Tuning a helical minibinder against peptide deformylase

The starting design is a 79-residue minibinder that rests its second and third helices against peptide deformylase from Pseudomonadota, the enzyme that removes the formyl group from newly made proteins.

Target: MMTFIRTFFLFSLTTVFLSVQATELVDIDDPERSYILTNSIAEVEFPLSQEESQFIEALKSKVIELKAAGLAAPQLGVTKSITAFQVPEEALLWREDVTDLMPIMVLINPSYEPVESEGKSLDWEGCFSGKNHYGKIWRYNLIKYKGKDIDGNDVEGEAFGFLARLLQHEIDHCHHKMCIHNYDPDSPHGSQADLMPTRKIEVKQRKRELGLKETDYFPLMKKKNL

Starting binder: SLLDRLEELLEELRRALRNGDKEGFDYYLKEFARVALAFLQDNDPTPEDKKRFQEIQRQKQRIVRQYFRWLEEEAEKNQ

Structure prediction before any mutation:
């Protein structure tokens, strides 16, 4: 009894320790780990290893746990070109340009090309790997994206509005780029704690202009400048 | 099927756009997003269904861009 429990416990501890390491967020201000966010990222080869498949499940679970729109593997200390993302209806609490809803999706070896003729939009972005950094960033309104699914099959599509913003953010992580290095210099930037009240005032005012209560979702599709 | 419903919703979106029906467009886009979400939650679509869905999504994005462009034009007229 004691010997079996101890052996099982050691195996469980090893598995838990690896899982905890893989799910701990890397912060850009951590001098010991920040290089993971900015160094070269390896492309994934197919078929996936068992370790890669287990990591992808942990990555998806972390997106859900954090109630995040997305995360990329480097944010969890893994230098692989993998992202998971979602667009739940709750995105409409904060975003006027939600034109797609998405369940948890995984995109591997992702890339995108902007459609520059559709212009750019300015909106707030923060990052779970940059807790002290928050601000506004210009993003292309339309991108064409590519990648692989978990079976190694080709995935491609177009993303508009918030989905485009989200995918640019997450795919940039797979190319060692972060939003915090590209905040609009003419907009406020600083910590999320300092700037979230400003964002809340902007959103509340915009909802009032649309005849909405603060707790209402934005209508799917409306943006003030359109 | 869900894909049949999505194609019907594409036609409703096109009709709403042709008629300048903002409320109808917003309603049908919301319905489209919910049905598309249901399709994406399917565990095992055929390759043919995936390809059909991708084409439906491409058409939806084109219609959405046309709608946003129309809204921008209407806003400029009223400024």
């Amino acid at each position: 009894m004691m010997t079996f429990i101890r052996t099982f416990f050691l195996f469980s501890l090893t598995t838990v320790f690896l899982s905890v390491q893989a799910t701990e967020l890397v912060d850009i201000d951590d001098p010991e780990r920040s290089y993971i966010l900015t160094n070269s990222i390896a492309e994934v080869e197919f078929p996936l290893s068992q370790e890669e498949s287990q990591f992808i499940e942990a990555l998806k679970s972390k997106v859900i746990e954090l109630k995040a729109a997305g995360l990329a593997a480097p944010q969890l200390g893994v230098t692989k070109s993998i992202t998971a993302f979602q667009v739940p209806e709750e995105a409409l609490l904060w975003r006027e340009d939600v034109t797609d809803l998405m369940p948890i999706m995984v995109l591997i070896n992702p890339s995108y090309e902007p459609v520059e003729s559709e212009g750019k939009s300015l909106d707030w972005e923060g990052c779970f790997s940059g807790k002290n950094h928050y601000g506004k960033i210009w993003r292309y309104n339309l991108i064409k994206y590519k990648g692989k699914d978990i079976d190694g099959n080709d995935v491609e599509g177009e993303a508009f509005g918030f989905l485009a913003r989200l995918l640019q953010h997450e795919i940039d992580h797979c190319h060692h780029k972060m939003c915090i290095h590209n905040y609009d210099p003419d907009s406020p930037h600083g910590s999320q704690a300092d700037l979230m009240p400003t964002r809340k005032i902007e959103v509340k005012q915009r909802k009032r202009e649309l005849g909405l209560k603060e707790t209402d979702y934005f209508p799917l599709m409306k943006k003030k400048n359109l | 099927s869900l894909l049949d419903r999505l194609e019907e919703l594409l036609e409703e979106l096109r009709r709403a756009l042709r008629n300048g029906d903002k409320e109808g467009f917003d309603y049908y886009l919301k319905e489209f997003a919910r049905v598309a979400l249901a399709f994406l939650q399917d565990n095992d679509p055929t390759p043919e269904d995936k390809k059909r869905f991708q084409e439906i999504q491409r058409q939806k994005q084109r219609i959405v861009r046309q709608y946003f462009r129309w809204l921008e034009e209407e806003a400029e007229k009223n400024q």

Binder helix 2 lays A33, L37 and L40 along the target loop spanning L101 to P103, while L29 and K30 reach target L220. Helix 3 sets V64 and F68 against target T99 and F160, with polar residues facing the nearby acids D100, E118 and E158. All structures and binding outcomes here are computed, and none is measured.

The first candidate is R65K, and its predicted hold on the target is far looser, with no reliable pose. The binder's arginine packs against target E118, L142 and F160 and forms a salt bridge to E158. Lysine keeps the charge, so charge alone apparently does not secure this site, but the contacts leave the size of the loss unexplained.

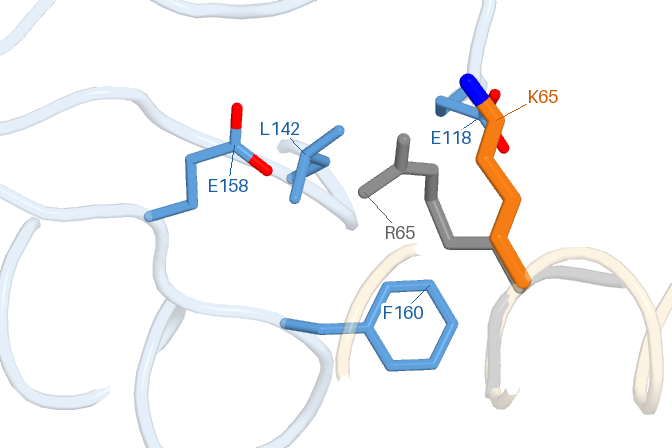
R65K overlaid on the earlier pose near E118, L142, E158 and F160, with the old side chain gray, the new one orange and target residues blue. The close-ups each come from a single predicted structure, whose polar contacts are dashed; the text goes by what most predictions agree on, which may be fewer bonds.

What R34Y/Q61M/R69H produces is much weaker predicted binding, again without a settled pose. The original residues make salt bridges to target E89 (R34) and E118 (R69) and a hydrogen bond to D100 (Q61). Stripping polar partners from an acidic surface plausibly hurts, though no single substitution can be blamed.

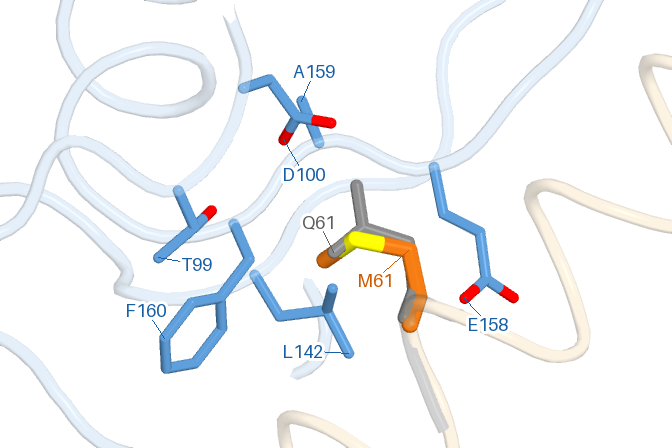
Q61M overlaid on the earlier pose beside target D100, E158 and F160.

Q61N is likely a large improvement. The shorter amide hydrogen-bonds to target E158 instead of D100, and binder Q57 picks up D100. Removing one methylene seems to let helix 3 satisfy both acids with neutral donors. This becomes the working design.

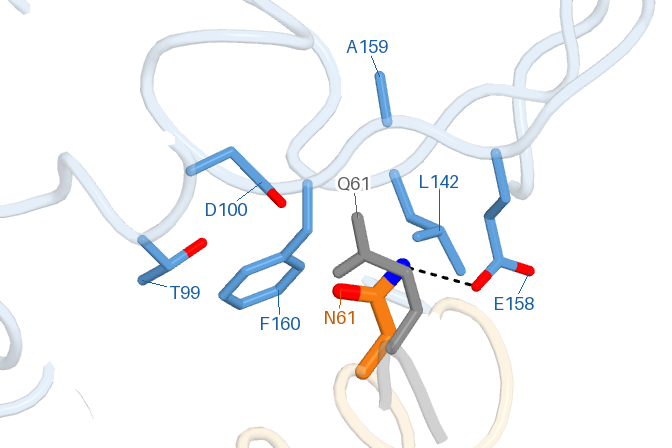
Q61N among target T99, D100, E158 and F160.

With F25W in place, the target is predicted to be engaged far worse than by the working design, and no dependable pose emerges. F25 in helix 2 has no steady target contact, so the interface offers no explanation. The larger ring may disturb the binder's own packing.

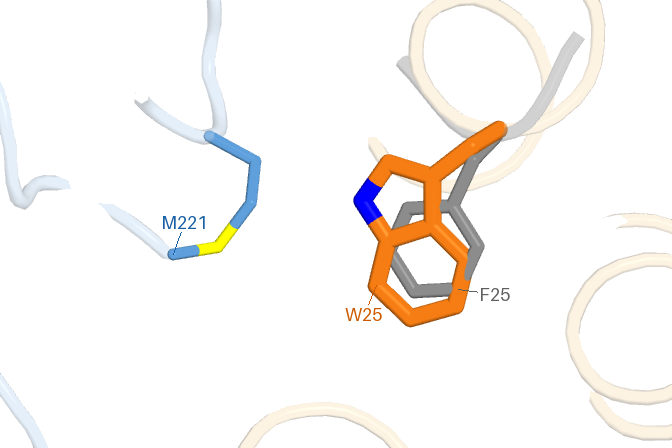
F25W overlaid on the earlier pose near target M221.

The complex bearing L37K is likely much looser, and its arrangement is unresolved. Binder L37 lies against target L101, M102 and P103. Lysine would bring a charge onto this greasy patch, presumably giving up water with nothing to pair with.

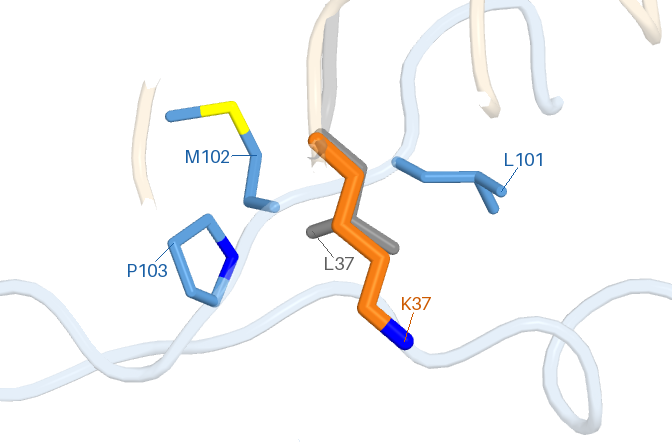
L37K overlaid on the earlier pose at target L101, M102 and P103.

Next is L29F, and the modelled hold is neither tighter nor looser. The ring keeps leucine's contact with target L220 and adds T99, but the salt bridges from binder R34 to E89 and R65 to E158 disappear. Gains and losses may cancel, and L29 stays.

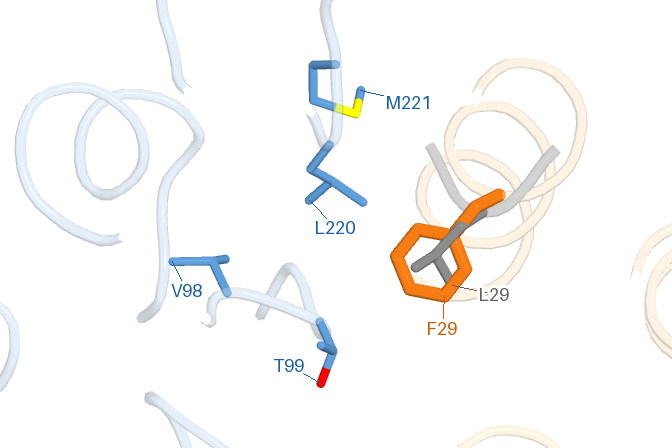
L29F with target V98, T99, L220 and M221.

Y67F produces far weaker predicted binding. The binder's tyrosine only grazes target M221, yet with phenylalanine the binder sits differently and this position has no steady contact. So faint a contact does not explain why losing a hydroxyl costs this much.

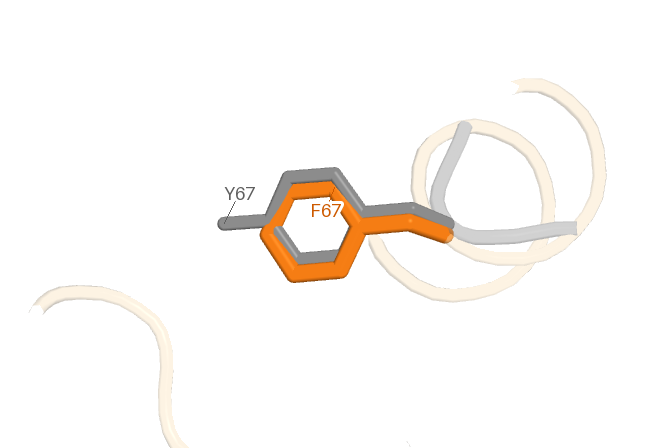
Y67F with the old binder overlaid on the variant's pose, and no target residue near enough to draw.

A33M is likely an improvement. Alanine in helix 2 touches only target L101, whereas methionine extends along V98, T99, D100 and L101, probably filling space that was empty. Binder K30 also gains packing on L92 and a hydrogen bond to the F218 backbone, and Y67 reaches L220, although N61 lets go of E158. The working design now carries A33M/Q61N.

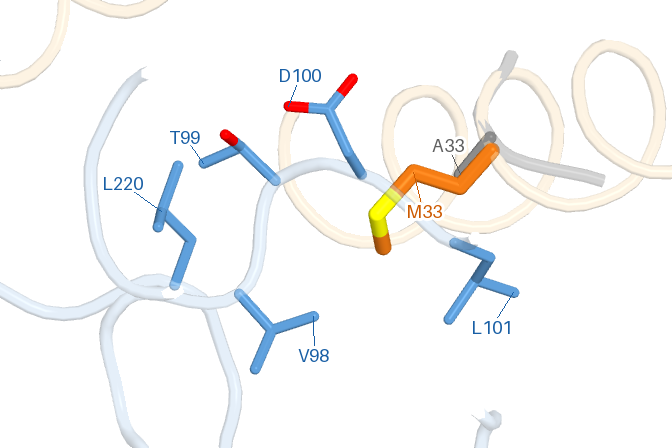
A33M along target V98, T99, D100 and L101.

With F25M/D26K/R34L, the modelled binder engages the target far worse and finds no convincing pose. In the working design, F25 brushes target L220, D26 packs against P219, and R34 pairs with E89. The candidate reverses one charge and removes another, and the separate costs cannot be told apart.

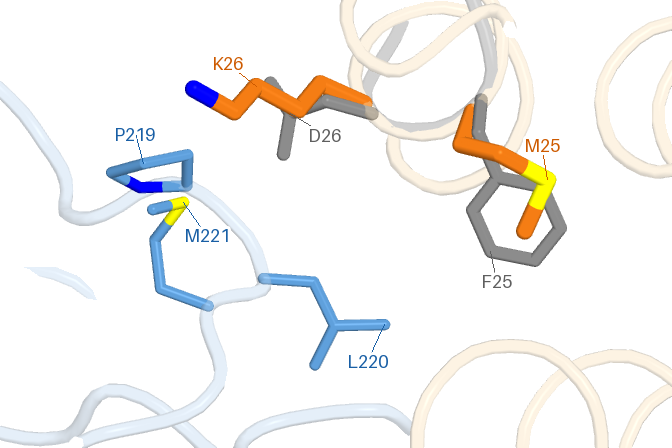
D26K and F25M overlaid on the earlier pose near target P219, L220 and M221.

The complex with L37W/L71I/E72D is likely no different in strength from the working design's. Tryptophan keeps the contacts with target L101, M102 and P103 and adds P88. I71 loses leucine's contact with M221, D72 preserves the salt bridge to K222, and binder N61 regains E158. There seems to be room for a big ring at 37, but none of these substitutions is kept.

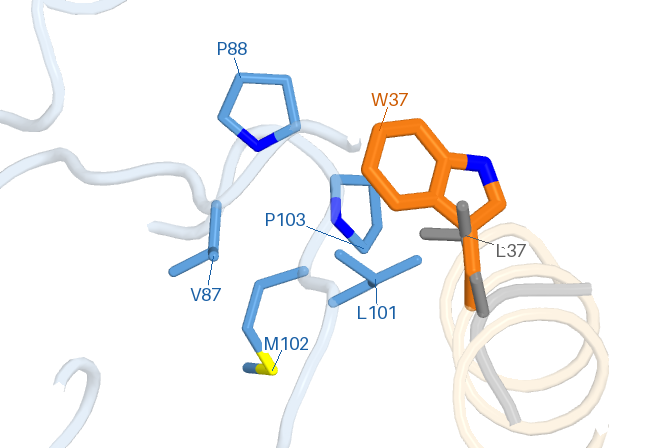
L37W with target P88, L101, M102 and P103.

The next substitution is D26Q, and the predicted hold is much looser, with no trustworthy pose. Binder D26 packs against target P219 without a salt bridge, so its contacts say little about why. Its short length or its charge may matter, which would also fit the earlier candidate containing D26K.

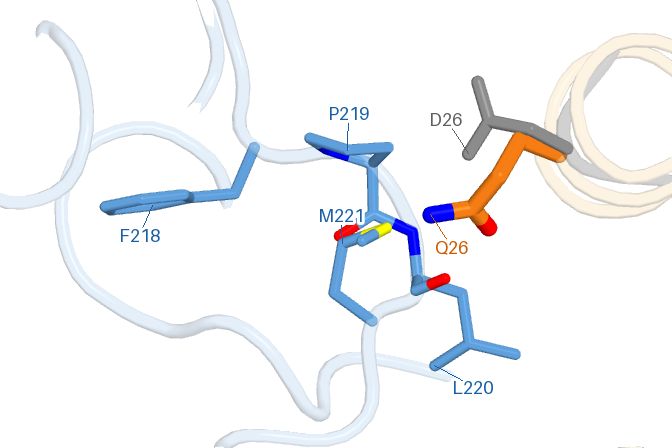
D26Q overlaid on the earlier pose beside target F218, P219, L220 and M221.

L37Y leaves predicted binding essentially unaltered. Tyrosine covers target L101, M102 and P103 just as leucine does. Elsewhere, binder Q54 gains a hydrogen bond to the E156 backbone and L71 leaves M221. The patch seems content with either an aliphatic or an aromatic surface, and the working design is unchanged.

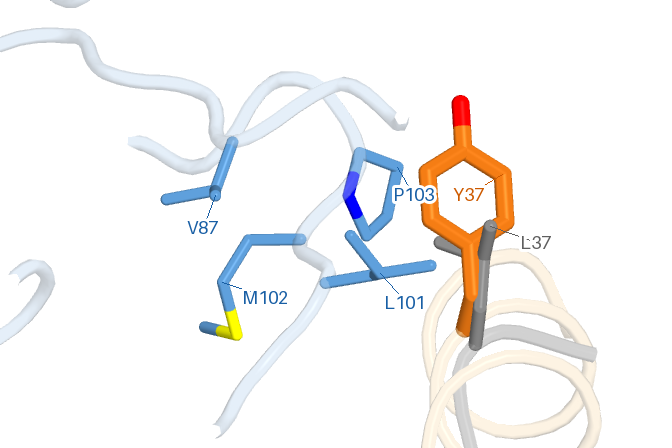
L37Y with target V87, L101, M102 and P103.

M33F/L40M/Q54M is likely a large setback. Beforehand, binder M33 lines target V98 to L101, L40 packs against M102 and P103, and Q54 just reaches E156. Afterwards the pose shifts and none of these positions keeps a steady contact. A rigid ring may not fit where methionine can bend, but the other substitutions could equally be responsible.

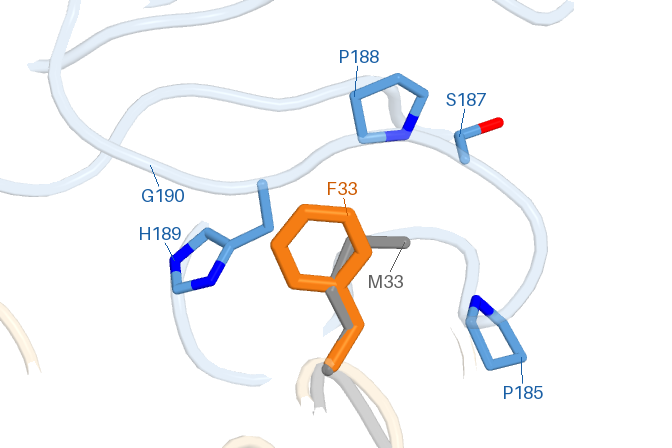
M33F with the old binder overlaid on the variant's pose, near target P185, S187, P188, H189 and G190.

With K30L/L37Y/R58V, the target is predicted to be engaged better than by the working design. L30 trades lysine's contacts with target L92, Y217 and the F218 backbone for packing against M221. V58 packs against E158, which arginine hardly reached, and Y37 covers the same patch as leucine. Binder N61 regains E158 and touches F160, and F68 reaches D97, while L71 and E72 lose their packing on M221 and K222. Since L37Y alone made little difference, the gain probably involves K30L, R58V or the combination. All three are carried forward.

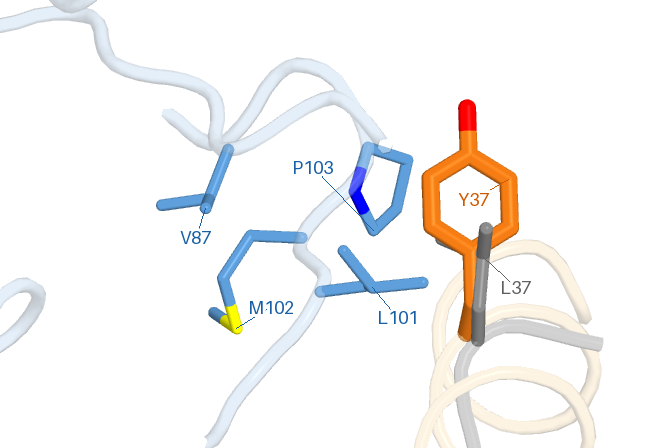
L37Y in this candidate, with target V87, L101, M102 and P103.

The complex bearing R65P is likely about as tight as the working design's. Proline keeps the contact with target F160 but loses arginine's packing and salt bridge at E118. Binder L29 and K60 gain packing on T99, and N61 exchanges E158 and F160 for L142. This is surprising, since proline usually strains a helix and lysine fared so poorly here. The interface may now depend less on this position, though the contacts don't settle that. R65 stays.

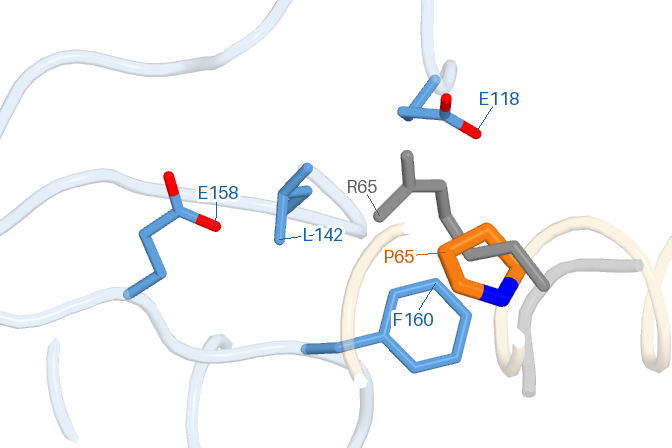
R65P with target E118, L142, E158 and F160.

The best design overall is K30L/A33M/L37Y/R58V/Q61N, which has a confidently modelled interface and is predicted to bind far better than the start.

Final binder: SLLDRLEELLEELRRALRNGDKEGFDYYLLEFMRVAYAFLQDNDPTPEDKKRFQEIQVQKNRIVRQYFRWLEEEAEKNQ

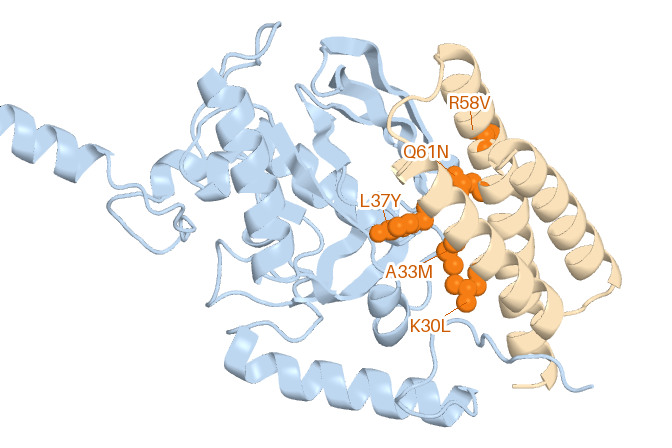
The final complex, with the target pale blue, the binder pale orange and the substituted side chains as orange spheres.

For this target, the predictions favor nonpolar coverage of the loop from T99 to P103. That means methionine over alanine at binder position 33, leucine or an aromatic at 37, and L40 alongside. On helix 3, V64 and F68 cover target F160, and the short amide N61 serves E158 while Q57 and K60 serve D100. L30 against target M221 and V58 against E158 are favored as part of a set, and R34 and R65 supply salt bridges to E89 and E118, though R65 appears dispensable in the final design.

The predictions argue against lysine at 37, lysine at 65 (tried only in the starting design), and removing several polar partners of the target's acids at once. They also favor leaving binder F25, D26 and Y67 alone, since single substitutions there are costly despite their modest contact with the target.